The surface this nanobody covers is a patchwork of helices and loops, where hydrophobic side chains lie beside polar groups and exposed backbone. It belongs to a LytR/AlgR family response regulator transcription factor from Alteromonadales, and the sequence shown may be just one domain of that protein.

Target sequence: MREVELKTITLKGDNKNDEINAAPHHILFIKSSDNYCEITIQEGASTSRKLLRVSLSGLLKQLPEKTIILRCHRSYAVNLQNIQHYSGNAGGLQLSLHTIDIKIPVSRSYVKVIKDALSLIPKSC

Starting nanobody: QVQLVESGGGLVQAGGSLRLSCAASGFLYDAYYFWWYRQAPGKEREWVAAIDLIRGKTWYADSVKGRFTISRDNAKNTVYLQMNSLKPEDTAVYYCNVFEFTKGGTPTTYWGQGTQVTVSA

This is the structural model for those sequences.
Amino acid sequence: MREVELKTITLKGDNKNDEINAAPHHILFIKSSDNYCEITIQEGASTSRKLLRVSLSGLLKQLPEKTIILRCHRSYAVNLQNIQHYSGNAGGLQLSLHTIDIKIPVSRSYVKVIKDALSLIPKSC
Amino acid sequence: QVQLVESGGGLVQAGGSLRLSCAASGFLYDAYYFWWYRQAPGKEREWVAAIDLIRGKTWYADSVKGRFTISRDNAKNTVYLQMNSLKPEDTAVYYCNVFEFTKGGTPTTYWGQGTQVTVSA
Repeated sequence: MREVELKTITLKGDNKNDEINAAPHHILFIKSSDNYCEITIQEGASTSRKLLRVSLSGLLKQLPEKTIILRCHRSYAVNLQNIQHYSGNAGGLQLSLHTIDIKIPVSRSYVKVIKDALSLIPKSC
Repeated sequence: QVQLVESGGGLVQAGGSLRLSCAASGFLYDAYYFWWYRQAPGKEREWVAAIDLIRGKTWYADSVKGRFTISRDNAKNTVYLQMNSLKPEDTAVYYCNVFEFTKGGTPTTYWGQGTQVTVSA
């Protein structure tokens, strides 16, 4: 039997030695642009941003099969635990985050998946 | 394959206390929340309390706030529900639940078999 633990993983870009180490639960969101992903990571009270030259699909394949980081847009993946609120409708959502003042888009094809997943997370009273 | 086993239920008089345990066995790769639910006869299952396995934040249904406390022992892979000031209305089968999200967004959900709590007047 193995306990739940907070493991770091190594995420690699396309170039040799292009890599970062992070605990998946510390990743807040990922934004892809051109040929790279920008990974925003919680580090104590602050955040950092790391770049890897890799597609979003290529980066997400490196995450564990069971992960709270879900793709929500062709260019974004988000940590469900980081979402504070959302607005919108079946045509698309905008996500507000707990720790950073940025809106994350959810495209139409991901609206149901994101809403269903959020319904499983405890709500603040 | 994850298995959850609840224990600690029983018969208690109103005003009494019980401590429920939910022991998890098997591998939990990226489970973020443990939940306690309860179901009284003839009623729908309702959530009672939840704990964030990573950050330790807790949530409670209004009907149990101030009386119930959820906690976790990481070394034992066990979640507890301390139930104080019990009322006959707390009579139910109590279930623990955990889920893990997958890359496709569909969670893998695990439930225990439940433990009976009966609170007599």

Residues are numbered sequentially along each chain, with no antibody numbering scheme. Every structure and every change in binding described here comes from computation, and none has been measured.

At the start, the binder's CDR1 and CDR2 meet the target around His25, Gln81 and Pro122. Its CDR3 follows the target loop from Leu63 to Ile68 and reaches the helix bearing Ala117 and Leu120. Each variant is made from, and compared with, the best design so far, called the reference.

## Phe99→Met

Q: Plainly put, does Phe99→Met in CDR3 help or harm binding?

A: Neither, really, according to the prediction. Phenylalanine rests against target Leu120, and methionine, also hydrophobic, does the same, which suggests that the contact needs no aromatic ring. A few contacts shift elsewhere, and the starting design remains the reference.

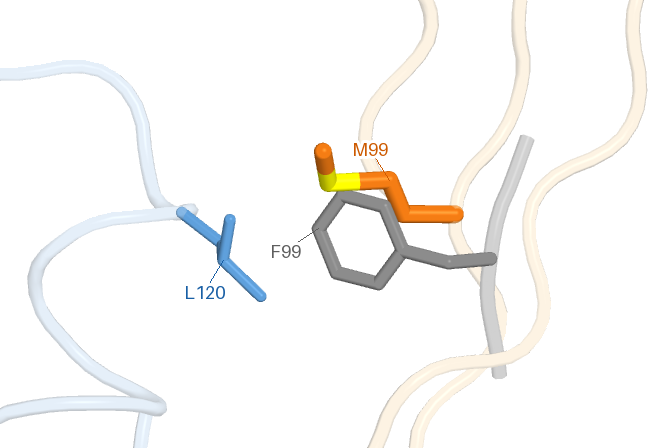
Phe99→Met beside target Leu120, with the old side chain in gray, the new one in orange and target residues in blue. In every panel, a dashed line is a polar contact in that particular model; the text goes by what most predictions agree on, which may be fewer bonds.

## Phe34→Leu and Pro107→Ile

Q: What do Phe34→Leu in CDR1 and Pro107→Ile in CDR3 together mean for target engagement?

A: Stronger engagement is predicted. Binder position 34 has no lasting contact with the target before or after. At 107, proline touches target Leu120, whereas isoleucine covers Ala117 as well. Elsewhere, binder Ile54 gains a backbone hydrogen bond with target Val4, and framework Arg72 bonds to the backbone of target Arg2, while some packing against target His25, Leu63 and Gln81 is lost.

Fuller hydrophobic cover of the helix is a plausible reason, but the replacements arrive together, so neither can claim the credit. Both enter the reference.

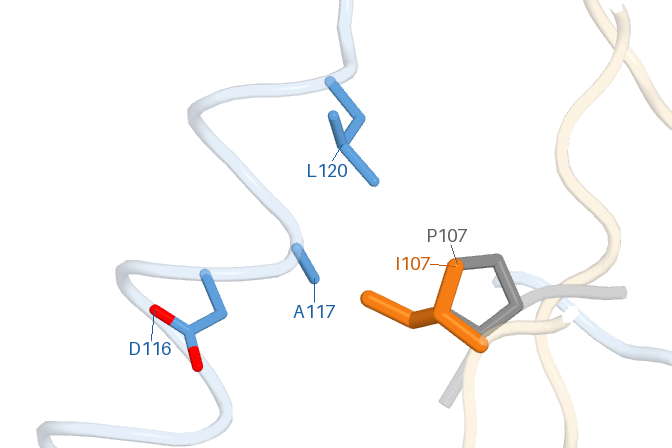
Pro107→Ile with target Asp116, Ala117 and Leu120.

## Phe101→Ile

Q: How would we sum up the effect of Phe101→Ile, in CDR3?

A: Enhanced binding, as modelled. Both residues make a backbone-to-backbone hydrogen bond with target Thr67. The ring lies against target Ile68, Ala117 and Leu120, while isoleucine settles against Leu70 and Ala117. Binder Trp35 also gains a hydrogen bond to the backbone of target Leu120, and binder Lys103 now touches target Pro64.

The smaller, branched side chain may fit better between loop and helix, letting its neighbours seat more closely. Ile101 is carried forward.

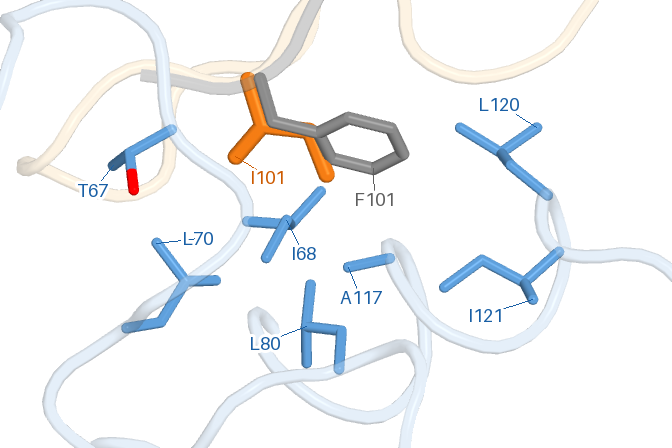
Phe101→Ile among target Thr67, Ile68, Leu70, Ala117 and Leu120.

## Arg55→Leu

Q: Would ordering Arg55→Leu, in CDR2, give us a better binder than we have now?

A: No, the prediction is an equivalent binder. In the reference, arginine lies along target Glu3 and His25 and hydrogen-bonds to Gln81 and the His25 backbone. Leucine's side chain cannot make such bonds and only grazes the target's N-terminal stretch. Binder Tyr32 picks up a contact with target His25, which may compensate, or the arginine's bonds may be worth little in competition with water. Arg55 stays.

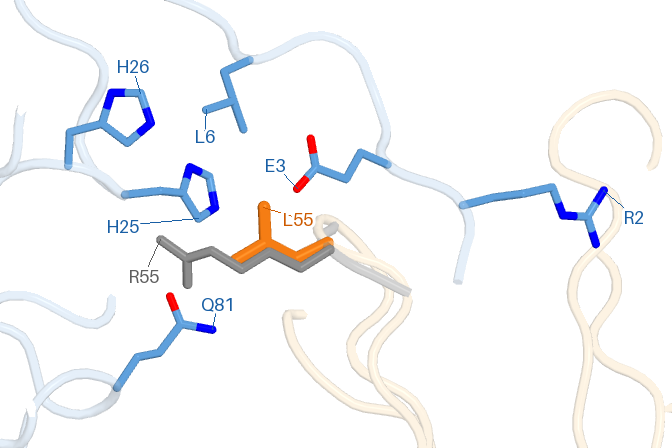
Arg55→Leu near target Glu3, Leu6, His25 and Gln81.

## Gly105→Glu

Q: Should we anticipate that Gly105→Glu, in CDR3, binds less well than the reference?

A: No, comparable binding is anticipated. Glycine only brushes target Leu70 and Val113, whereas glutamate forms a salt bridge with target Arg71. Binder Tyr32 and Phe99 gain contacts too, but binder Ile101 loses target Ala117, and binder Lys103 loses target Pro64 and its bond to the Leu60 backbone. The gains and losses may simply cancel. The reference keeps Gly105.

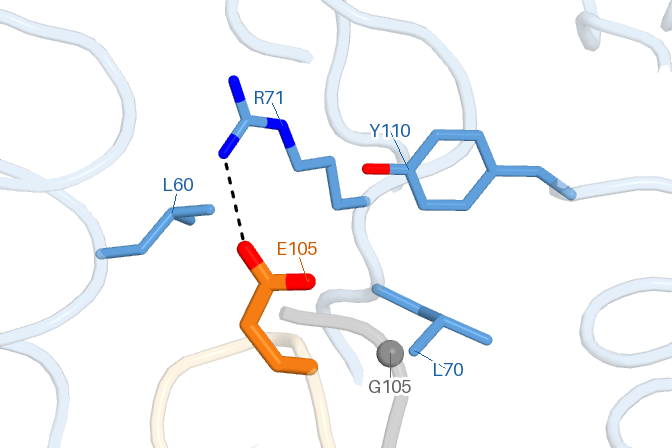
Gly105→Glu, with the old binder laid onto the new pose, near target Leu60, Leu70, Arg71 and Tyr110.

## Thr102→Asn

Q: If we introduce Thr102→Asn in CDR3, should the binder improve?

A: No, expect no meaningful change. Threonine leans on target Lys66 and asparagine on neighbouring Glu65, while binder Ile107 loses touch with target Ala117. One small polar residue seems to serve as well as the other beside this charged loop. Thr102 is retained.

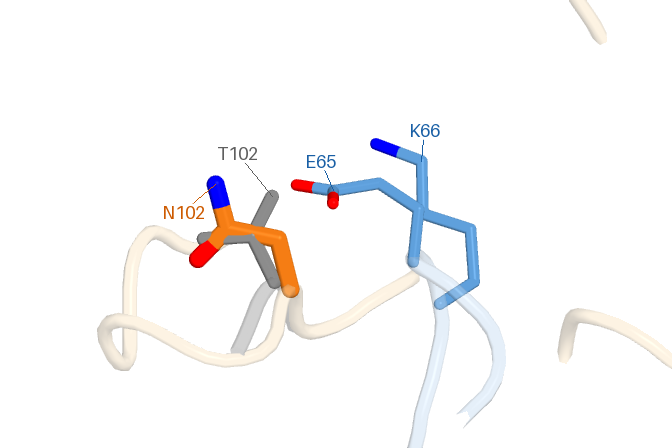
Thr102→Asn beside target Glu65 and Lys66.

## Lys103→Arg

Q: Does Lys103→Arg in CDR3 help binding or harm it?

A: It is predicted to help. Lysine hydrogen-bonds to the target backbone at Leu60, Lys61 and Leu63 and lies against Leu63, Pro64, Glu65 and Thr67. Arginine keeps only the bond to Leu63 and the contact with Glu65, along with the main-chain hydrogen bond to Glu65 that both residues make.

Either positive side chain suits a cluster of backbone carbonyls, but the contacts do not explain why arginine fares better. Arg103 joins the reference.

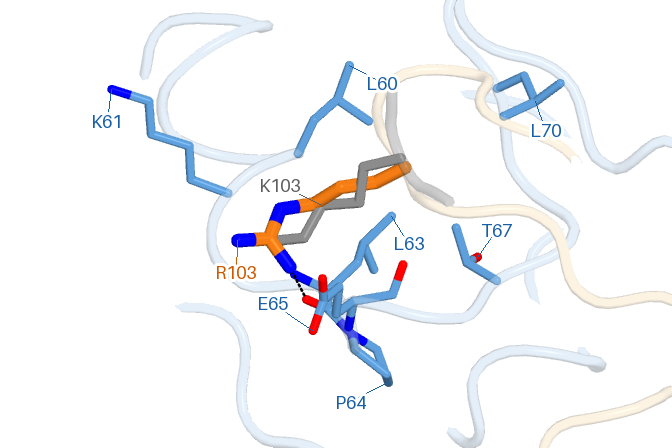
Lys103→Arg with target Leu60, Lys61, Leu63, Pro64, Glu65 and Thr67.

## Gly104→Ser

Q: In brief, what does Gly104→Ser in CDR3 do to binding?

A: Computed binding is essentially unaltered. Neither residue holds a contact with the target, and the other contacts stay as they are. The loop appears to tolerate a small side chain here without profiting from it, so Gly104 remains.

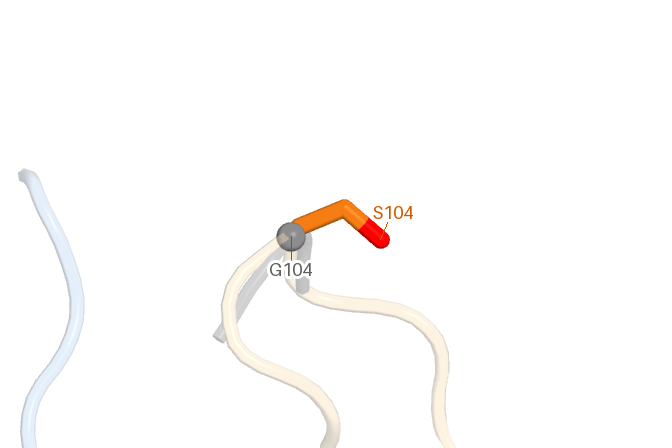
Gly104→Ser, with no target residue close enough to be drawn.

## Ile107→Leu

Q: Would we get a better binder by ordering Ile107→Leu, in CDR3?

A: No, a worse one is predicted. Isoleucine spans Asp116, Ala117 and Leu120 on the target helix. Leucine keeps Asp116 and Leu120 but misses Ala117, and binder Arg55 stops resting against target His25.

The two side chains are isomers, so shape is the likely issue: branching next to the backbone may fit this helix better. The Ala117 contact cannot be the whole story, since Thr102→Asn loses it at no evident cost. Ile107 stays.

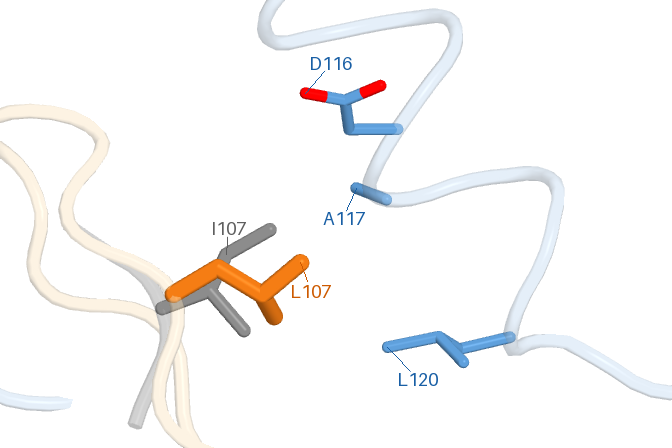
Ile107→Leu against target Asp116, Ala117 and Leu120.

## Tyr29→Asp and Thr109→Gln

Q: Is weaker binding to be anticipated from Tyr29→Asp in CDR1 combined with Thr109→Gln in CDR3?

A: No, the pair is expected to bind about as well as the reference. Aspartate gives up tyrosine's contact with target Val4, while glutamine reaches target Leu120, which threonine does not. Binder Tyr32 gains contacts with target His25 and Ile68, but binder Arg55 and Arg72 lose hydrogen bonds, and binder Ile107 parts from target Leu120. Opposing effects could be hidden in this result. Neither replacement is kept.

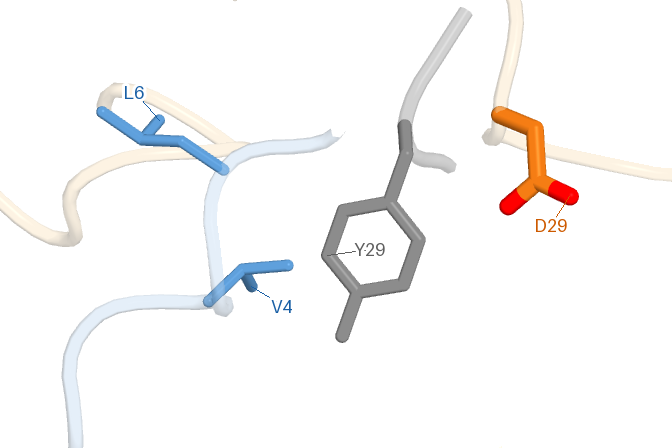
Tyr29→Asp near target Val4 and Leu6.

## Trp59→Ile

Q: Should we expect an improvement from Trp59→Ile in CDR2?

A: No, expect a decline. Tryptophan lies against target Pro122. Isoleucine touches both Pro122 and Ser124, while binder Arg55 loses its packing with target His25. A broad aromatic face is a good partner for a proline ring, and a smaller aliphatic group probably cannot match it, even by touching an extra residue. The reference keeps Trp59.

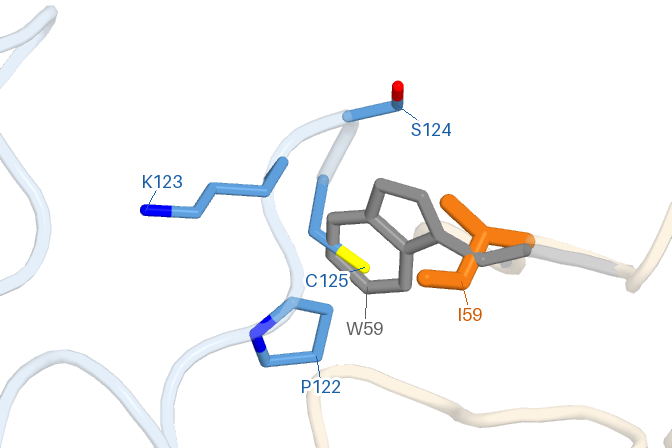
Trp59→Ile beside target Pro122, Lys123, Ser124 and Cys125.

## Tyr29→Phe

Q: Is Tyr29→Phe in CDR1 a help or a harm?

A: Neither, as far as predicted binding goes. Both rings meet target Val4, so the tyrosine hydroxyl seems to contribute little. Packing between binder Arg55 and target His25 disappears here too, which suggests that its loss alone does not account for the earlier declines. Tyr29 is retained.

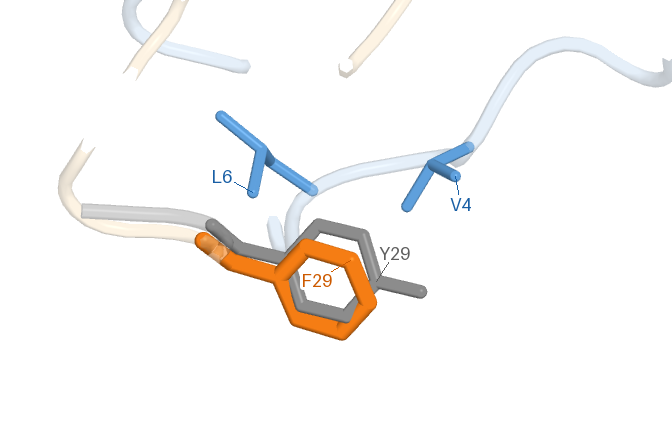
Tyr29→Phe near target Val4 and Leu6.

## Asp30→Asn

Q: What would we predict for target engagement after Asp30→Asn in CDR1?

A: Probably no change in engagement. The two similarly shaped side chains both sit against target Lys66, and binder Trp59 gains a hydrogen bond to the backbone of target Lys123. A negative charge at binder position 30 appears dispensable despite the nearby lysine. Asp30 stays.

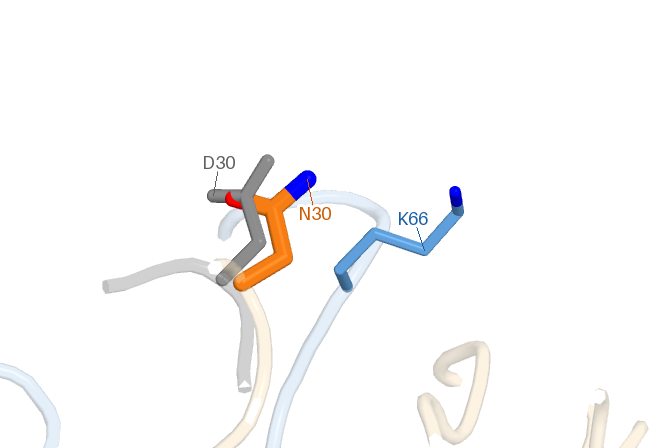
Asp30→Asn beside target Lys66.

## Ala31→Met and Thr106→Lys

Q: What is the overall consequence of Ala31→Met in CDR1 with Thr106→Lys in CDR3?

A: Modelled binding is much the same. Neither position engages the target steadily, before or after, so the added bulk and charge presumably find no partner there. The reference is unchanged.

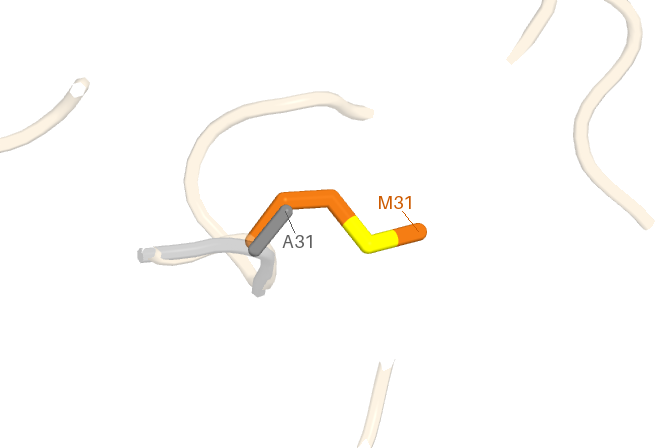
Ala31→Met, with no target residue near enough to appear.

## Arg103→Glu

Q: Would ordering Arg103→Glu, in CDR3, give us a better binder?

A: No, the prediction is a far worse binder. Arginine hydrogen-bonds to the backbone of target Leu63, lies against Glu65 and pairs its main chain with that residue. With glutamate, the binder cannot be placed reliably on the target, so there are no new contacts to read.

A likely reason is that a carboxylate cannot donate hydrogen bonds to backbone carbonyls, as lysine and arginine can, and that it brings negative charge close to target Glu65. Arg103 stays.

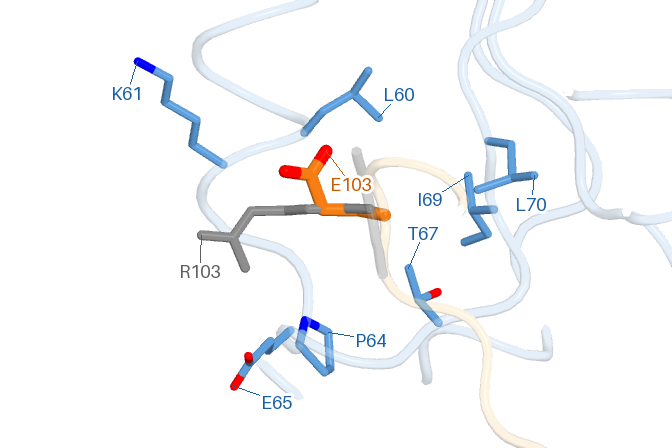
Arg103→Glu with target Leu60, Lys61, Pro64, Glu65 and Thr67.

## What this target wants from a binder

The best design overall: QVQLVESGGGLVQAGGSLRLSCAASGFLYDAYYLWWYRQAPGKEREWVAAIDLIRGKTWYADSVKGRFTISRDNAKNTVYLQMNSLKPEDTAVYYCNVFEITRGGTITTYWGQGTQVTVSA

It carries Phe34→Leu, Phe101→Ile, Lys103→Arg and Pro107→Ile. It is predicted to bind far better than the starting nanobody, and its interface is modelled with confidence.

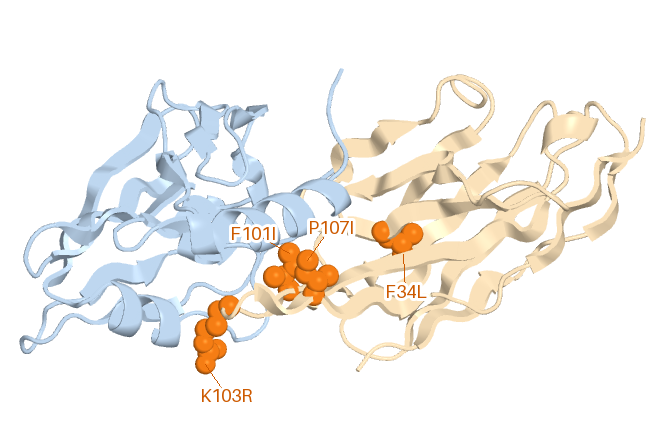
The whole final complex, with the target in pale blue, the binder in pale orange and the side chains that differ from the start as orange spheres.

The predictions favor a CDR3 that pairs its backbone with target Glu65 and Thr67 and offers a positive hydrogen-bond donor at position 103, arginine ahead of lysine. They favor isoleucine at binder position 101, against target Leu70, and at 107, against the helix bearing Asp116, Ala117 and Leu120. In CDR2, they favor the aromatic face of Trp59 on target Pro122. Binder Tyr33, Trp35, Asp52, Ile54 and Glu100 also form the interface but are never varied, and the separate worth of binder Leu34 is unknown.

The replacements to avoid are glutamate at 103 above all, then leucine at 107 and isoleucine at 59. Those tried at binder positions 29, 30, 31, 55, 99, 102, 104, 105, 106 and 109 leave predicted binding about where it is. On this surface, the predictions reward suitable shape and charge at a few positions more than extra contacts as such.